Q: A phenylalanine stands out among the helices of this site on the RNase III domain of Nostoc sp. ribonuclease 3 1. How does a 64-residue minibinder meet it?

Target: MYKLLMFRDDKLLRRALTHRSYVNENPEEGEHNERLEFLGDAILNFLSGEYLYRSHPDRGEDELTRRRSALVDEKQLAKFAIEVGLDFKMRLGKGAIRDGGYQNPNLLSSTFEAVIGAYYLDNN

Starting binder: MTRMRLHIVFGAAAENRGTPEGYREARSNLLEARRALRESGEDDPDEEEEIREMISIIDYKLSQ

Backbone model:
């Protein structure tokens, strides 16, 4: 199991895994993951940018931008989500499940961003 | 290549914690990224050097 999924606050991880379609059908659940996704997007761009800046001191901005896109574009993030097993952990409403939500790249990438946002809050 | 990149992201997140435990986790992830790169069969000397530089940075921080 990847340590990214080992949280001190299990409620925070559950929120990161909870799509709005689930909350629409289960209003007692509370908050869905979209604010965590917003935070995670910012964190991923920062962490990837800092990594590339430090590890490629002789590369120009065009190359750094291309490499950052390869780390954090939607298609890559969806693959990360599958690698860590989020396709088995996402909490989706029945309509979203019927529409193939567990294999939907948009949902997978958004959930990965939300998990990153939640991980940041759980560790900082 | 996905596993390699995932470990780079995880390593960066762990390093950002700024603790000795975070630095050790970052180092472990960089070693896993290197292993995944080598197992991919793709020869990418720039990425090999990238990972090596970051391990060196982490080792310096652990020595502080």

A: That residue is target F80, and binder helix 1 surrounds it with T2, R5, L6 and V9. Helix 3 faces a more polar stretch around target Y51, S55, H56 and R67. All structures and outcomes here come from computed models of the complex, with nothing measured. Each candidate is compared with the parent, the best design so far.

Q: What does T2->R + K61->R do to the binder?

A: It underperforms the parent by a wide margin in silico. Binder T2 hydrogen-bonds to target Q76 and rests against K79 and F80, while binder K61 sits near the like charge of target R54. The candidate cannot be placed reliably, so its contacts are unknown, and neither mutation can be blamed alone.

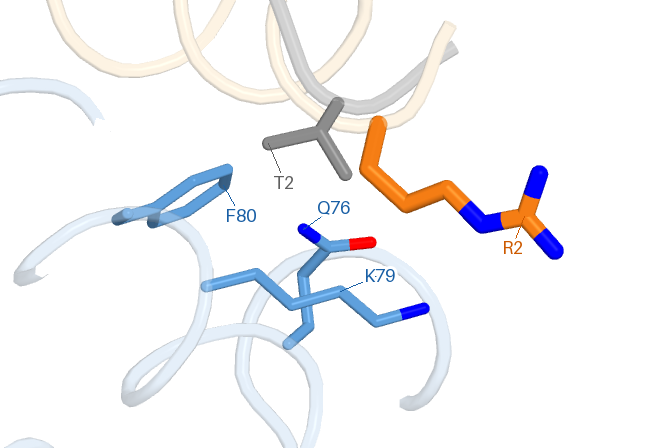
T2->R is overlaid on the parent's pose near target Q76, K79 and F80, with the old side chain gray, the new one orange and target residues blue. Here and below, any dashes link polar atoms that lie close in one sampled model; only those that persist from model to model count as bonds in the text.

Q: And V9->F?

A: This candidate underperforms heavily in silico. Binder V9 lies against target F80, and with phenylalanine no dependable arrangement is predicted. The space probably suits a compact hydrophobic side chain better than a ring.

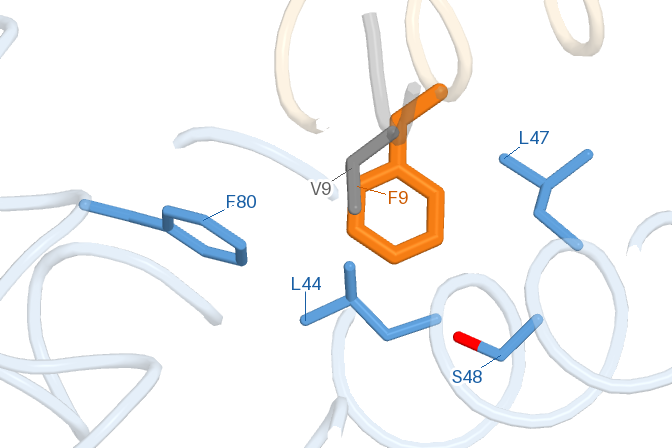
V9->F is shown with target L44, L47, S48 and F80.

Q: How does E53->I fare?

A: It far outperforms the parent in silico and is carried forward. The glutamate on binder helix 3 has no consistent partner, whereas isoleucine touches target S55, and binder I8 also gains target L71. Trading a charge for a nonpolar surface may let the helices settle more closely onto the target.

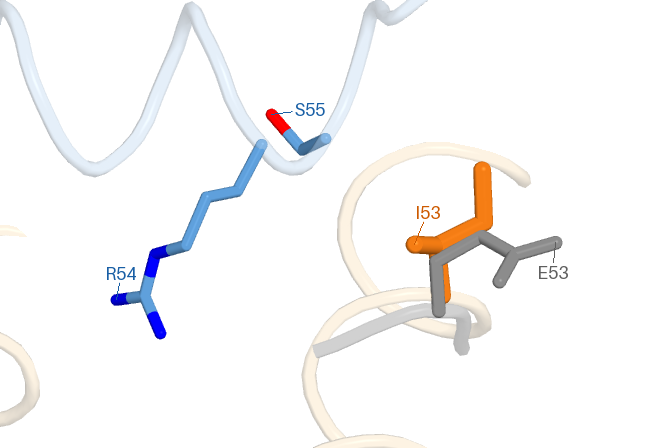
E53->I is shown beside target R54 and S55.

Q: What about L6->Y?

A: In silico, it underperforms by a long way. Binder L6 nestles among target Y2, F80, E83, V84 and F112, and the tyrosine candidate has no trustworthy placement. This largely nonpolar pocket likely has trouble fitting a bigger ring tipped with a hydroxyl.

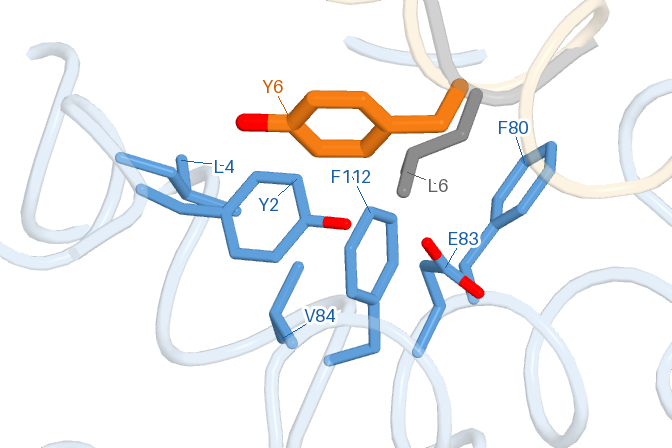
L6->Y is shown among target Y2, L4, F80, E83, V84 and F112.

Q: What happens with E50->L?

A: It strongly underperforms the parent in silico. Binder E50, on helix 3, hydrogen-bonds to target Y51 and H56. Leucine still touches S55 and H56 but cannot make those bonds, and it loses Y51 altogether. Binder I53 also parts from target S55, and binder M54 from target R54, suggesting that the glutamate helps position the whole helix.

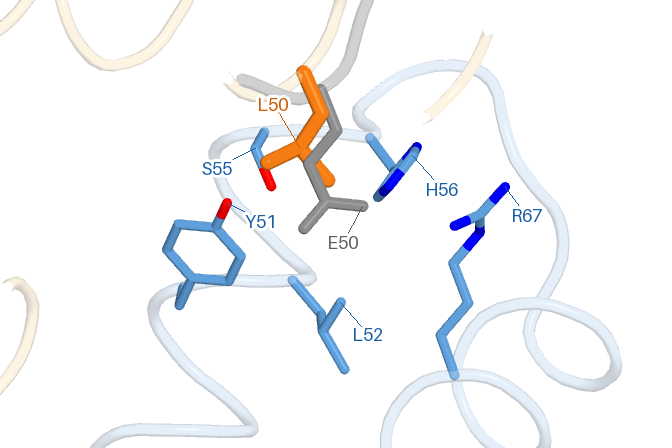
E50->L is shown with target Y51, S55, H56 and R67.

Q: And F10->L?

A: This one outperforms in silico and becomes the parent. Binder F10, on helix 1, contacts target Y2, L4, V84 and F112, while leucine keeps only Y2 and L4. The contacts alone don't explain the gain, though a smaller side chain may fit with less strain.

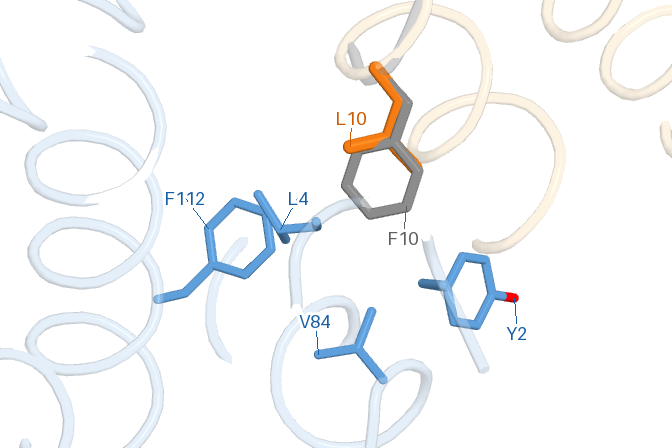
F10->L is shown against target Y2, L4, V84 and F112.

Q: What comes of R5->M + I57->W?

A: The pair underperforms badly in silico. Methionine stays against target L71, Q76 and F80 but gives up the arginine's contact with A70 and its hydrogen bond to Q76. Tryptophan leans on target R54, which binder I57 only grazes. Elsewhere, binder T2 loses its bond to Q76 and binder I8 leaves L71. A new bond from binder E25 to target Y119 and the separation of binder K61 from R54 apparently don't compensate. The effects of the two mutations cannot be separated here.

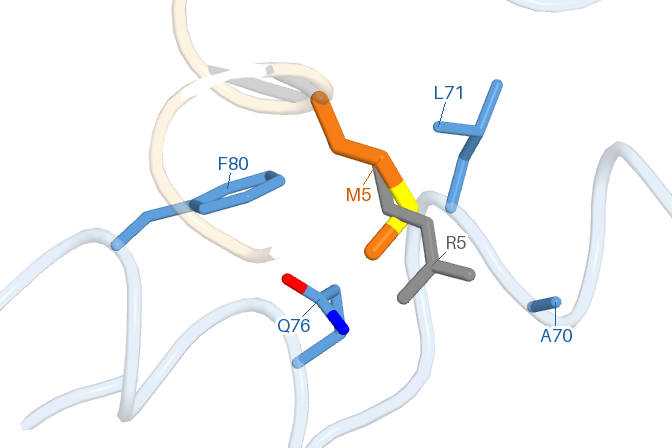
R5->M is shown with target A70, L71, Q76 and F80.

Q: How about L10->G?

A: It underperforms sharply in silico. Binder L10 covers target Y2 and L4, and with glycine the prediction settles on no reliable complex. Leucine's advantage over phenylalanine thus doesn't extend to removing the side chain, which probably costs both nonpolar contact and helix stability.

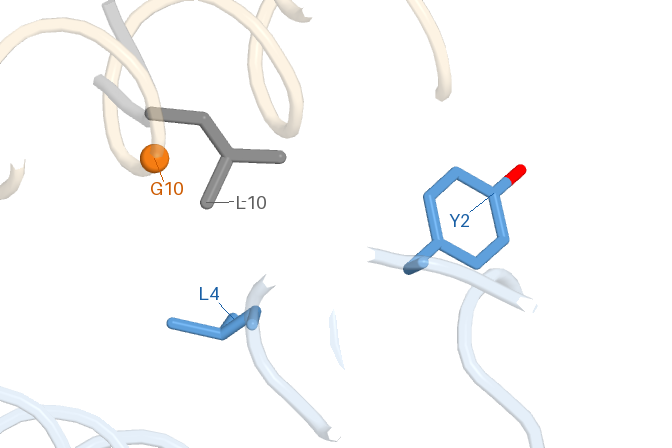
L10->G is shown next to target Y2 and L4.

Q: What does R17->G + I57->K do?

A: In silico, the candidate greatly underperforms the parent. Glycine drops the contact between binder R17 and target N123, and lysine brings a positive charge close to target R54. Salt bridges from binder E15 to target R54 and from binder D46 to target R67 disappear, and binder R5 fits less closely against target Q76. Repulsion and a looser helix 1 are both plausible causes.

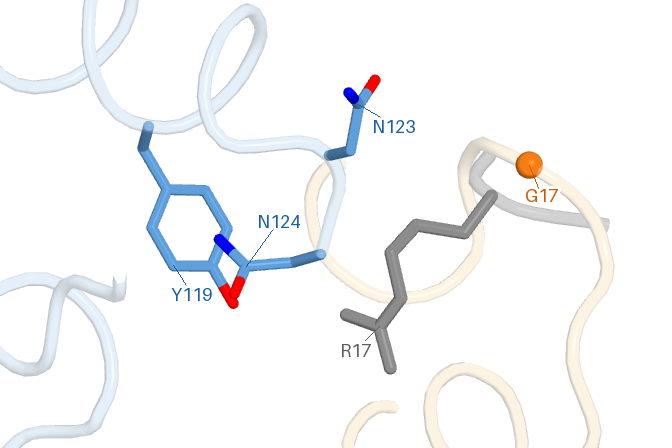
R17->G is shown near target Y119, N123 and N124.

Q: And A13->M + I51->F?

A: Together they outperform the parent in silico, and both are kept. Binder A13 scarcely reaches target L47, whereas methionine extends across L47, I116, Y119 and Y120. Binder position 51 only brushes target Y51 before and after, and binder L6 loses target V84. Filling the hydrophobic patch is the likelier explanation, but no candidate isolates it.

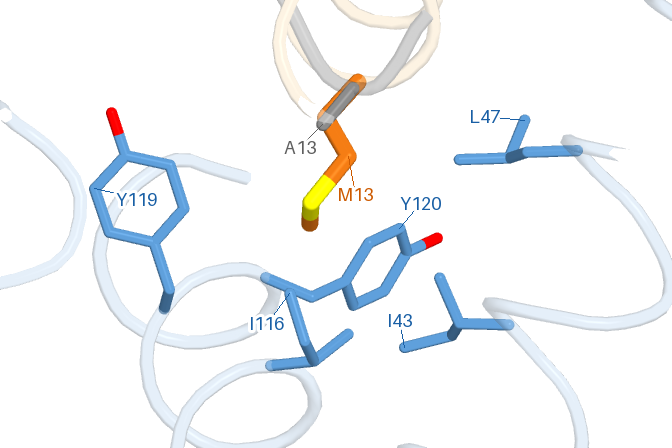
A13->M is shown among target I43, L47, I116, Y119 and Y120.

Q: How does N16->L compare?

A: It comes out about level in silico, so the parent stays. Leucine keeps the asparagine's contact with target L47 and adds Y120, while binder A12 also meets L47. The extra contact brings no evident benefit.

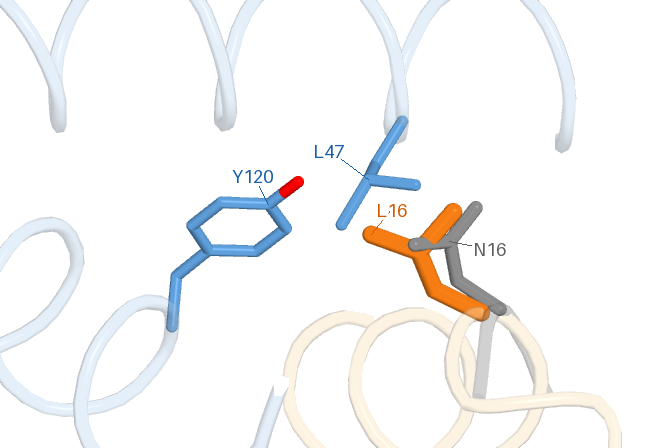
N16->L is shown beside target L47 and Y120.

Q: What about M13->F?

A: It roughly matches the parent in silico, and methionine stays. The ring retains target L47, Y119 and Y120 and exchanges I116 for I43. This patch seems to accept either large hydrophobic side chain.

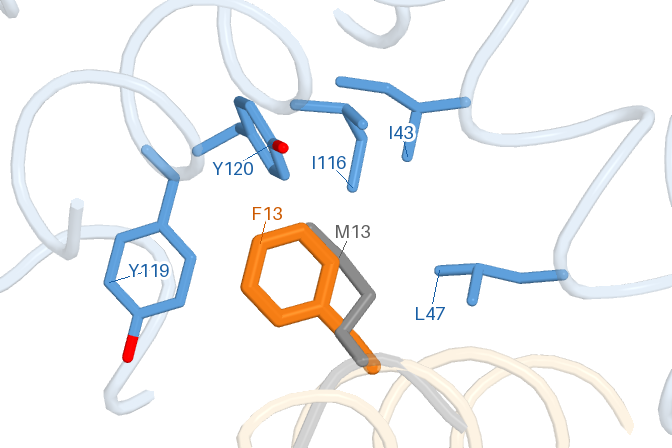
M13->F is shown with target I43, L47, I116, Y119 and Y120.

Q: And R5->A?

A: Performance in silico is about unchanged, and the parent is retained. Binder R5 spans target A70, L71, Q76 and F80, while alanine touches only F80. Both R5 and T2 of the binder lose their hydrogen bonds to Q76, so these look dispensable in this parent. Their loss is therefore a doubtful explanation for the R5->M + I57->W result.

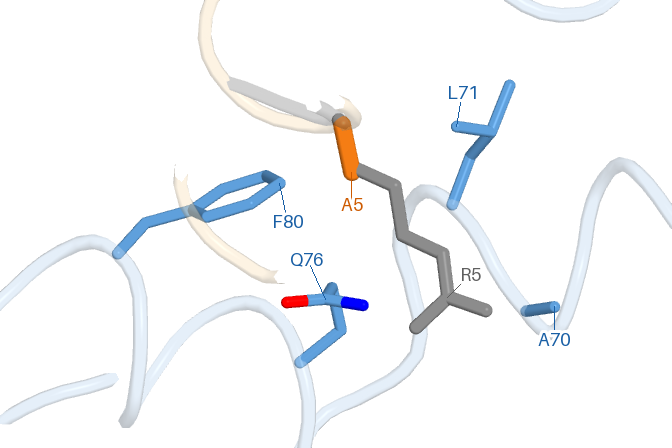
R5->A is shown near target A70, L71, Q76 and F80.

Q: What happens with I8->L + D46->E?

A: The candidate underperforms in silico. Leucine keeps target Y51 but loses L71, and binder R5 leaves target A70. Glutamate preserves the aspartate's salt bridges to target R59 and R67. That hints at poorer packing along helix 1, although either mutation could be responsible.

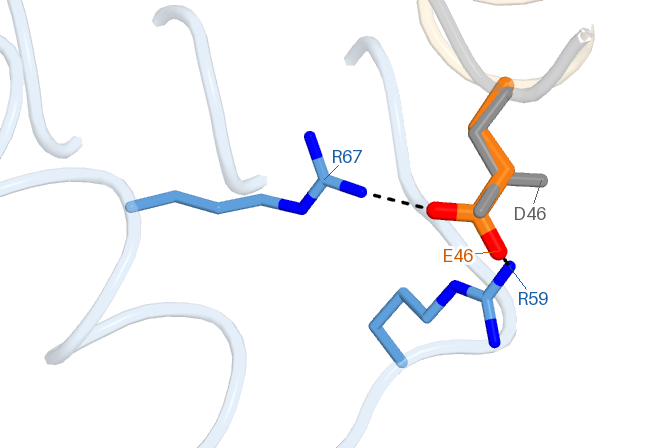
D46->E is shown with target R59 and R67.

Q: How does N16->M + M54->Y fare?

A: It performs on a par with the parent in silico and isn't adopted. Like leucine at binder position 16, methionine adds target Y120 to L47, and binder A12 gains L47. The new tyrosine keeps target Y51 and R54, hydrogen-bonding to the latter, but loses S55. These changes may be minor or may cancel out.

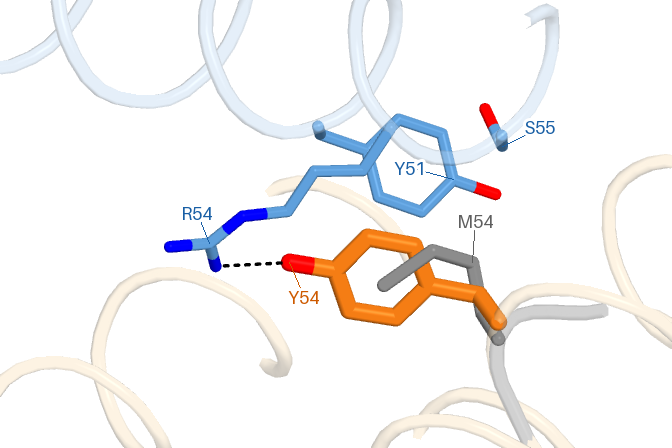
Binder M54->Y is shown against target Y51, R54 and S55.

Q: And I8->A + L30->Y?

A: This pair underperforms severely in silico. Alanine still touches target Y51 but no longer reaches L71. On binder helix 2, tyrosine trades the leucine's faint contact with target Y51 for an equally faint one with R54. Binder V9 loses target F80, and binder R5 loses packing against target A70 and Q76. Binder H7 and E25 gain packing against target Y2 and K3 respectively, so the binder may have shifted, through either mutation or both.

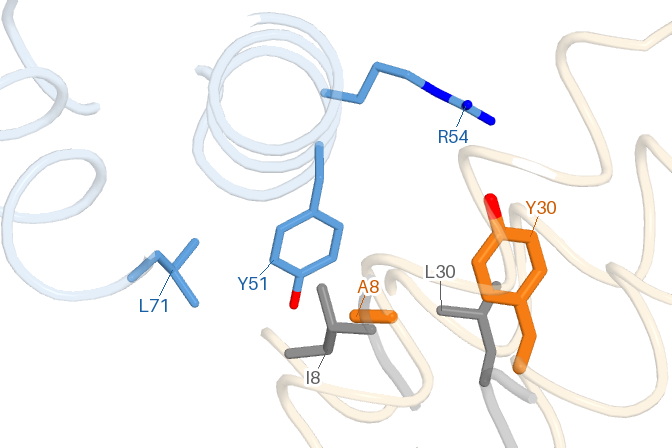
I8->A + L30->Y is shown with target Y51, R54 and L71.

Q: Which design ranks highest overall?

A: The one carrying E53->I + F10->L + A13->M + I51->F. It far outperforms the start in silico, and its interface is predicted with confidence.

Its sequence is: MTRMRLHIVLGAMAENRGTPEGYREARSNLLEARRALRESGEDDPDEEEEFRIMISIIDYKLSQ

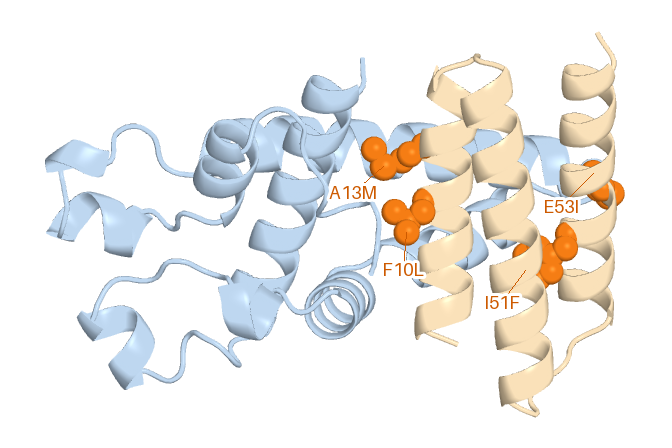
The whole final complex is shown with the target pale blue, the binder pale orange and side chains that differ from the start as orange spheres.

Q: What does this target want from a binder?

A: The predictions favor a helix 1 whose hydrophobic side chains are sized to their sites. That means binder L6 and V9 against target F80, binder L10 against target Y2 and L4, and probably binder I8 reaching target L71. At binder position 13, methionine or phenylalanine suits the patch around target L47, Y119 and Y120. Binder positions 5 and 16 allow some variation.

On helix 3, the predictions favor binder E50 hydrogen-bonding to target Y51 and H56, and isoleucine over glutamate at position 53, beside target S55. The best design also keeps binder D46 paired with target R59 and R67. The models disfavor aromatic bulk at binder positions 6 and 9, glycine at 10 and leucine at 50. Added positive charge near target R54 also looks risky, though that evidence comes only from paired mutations.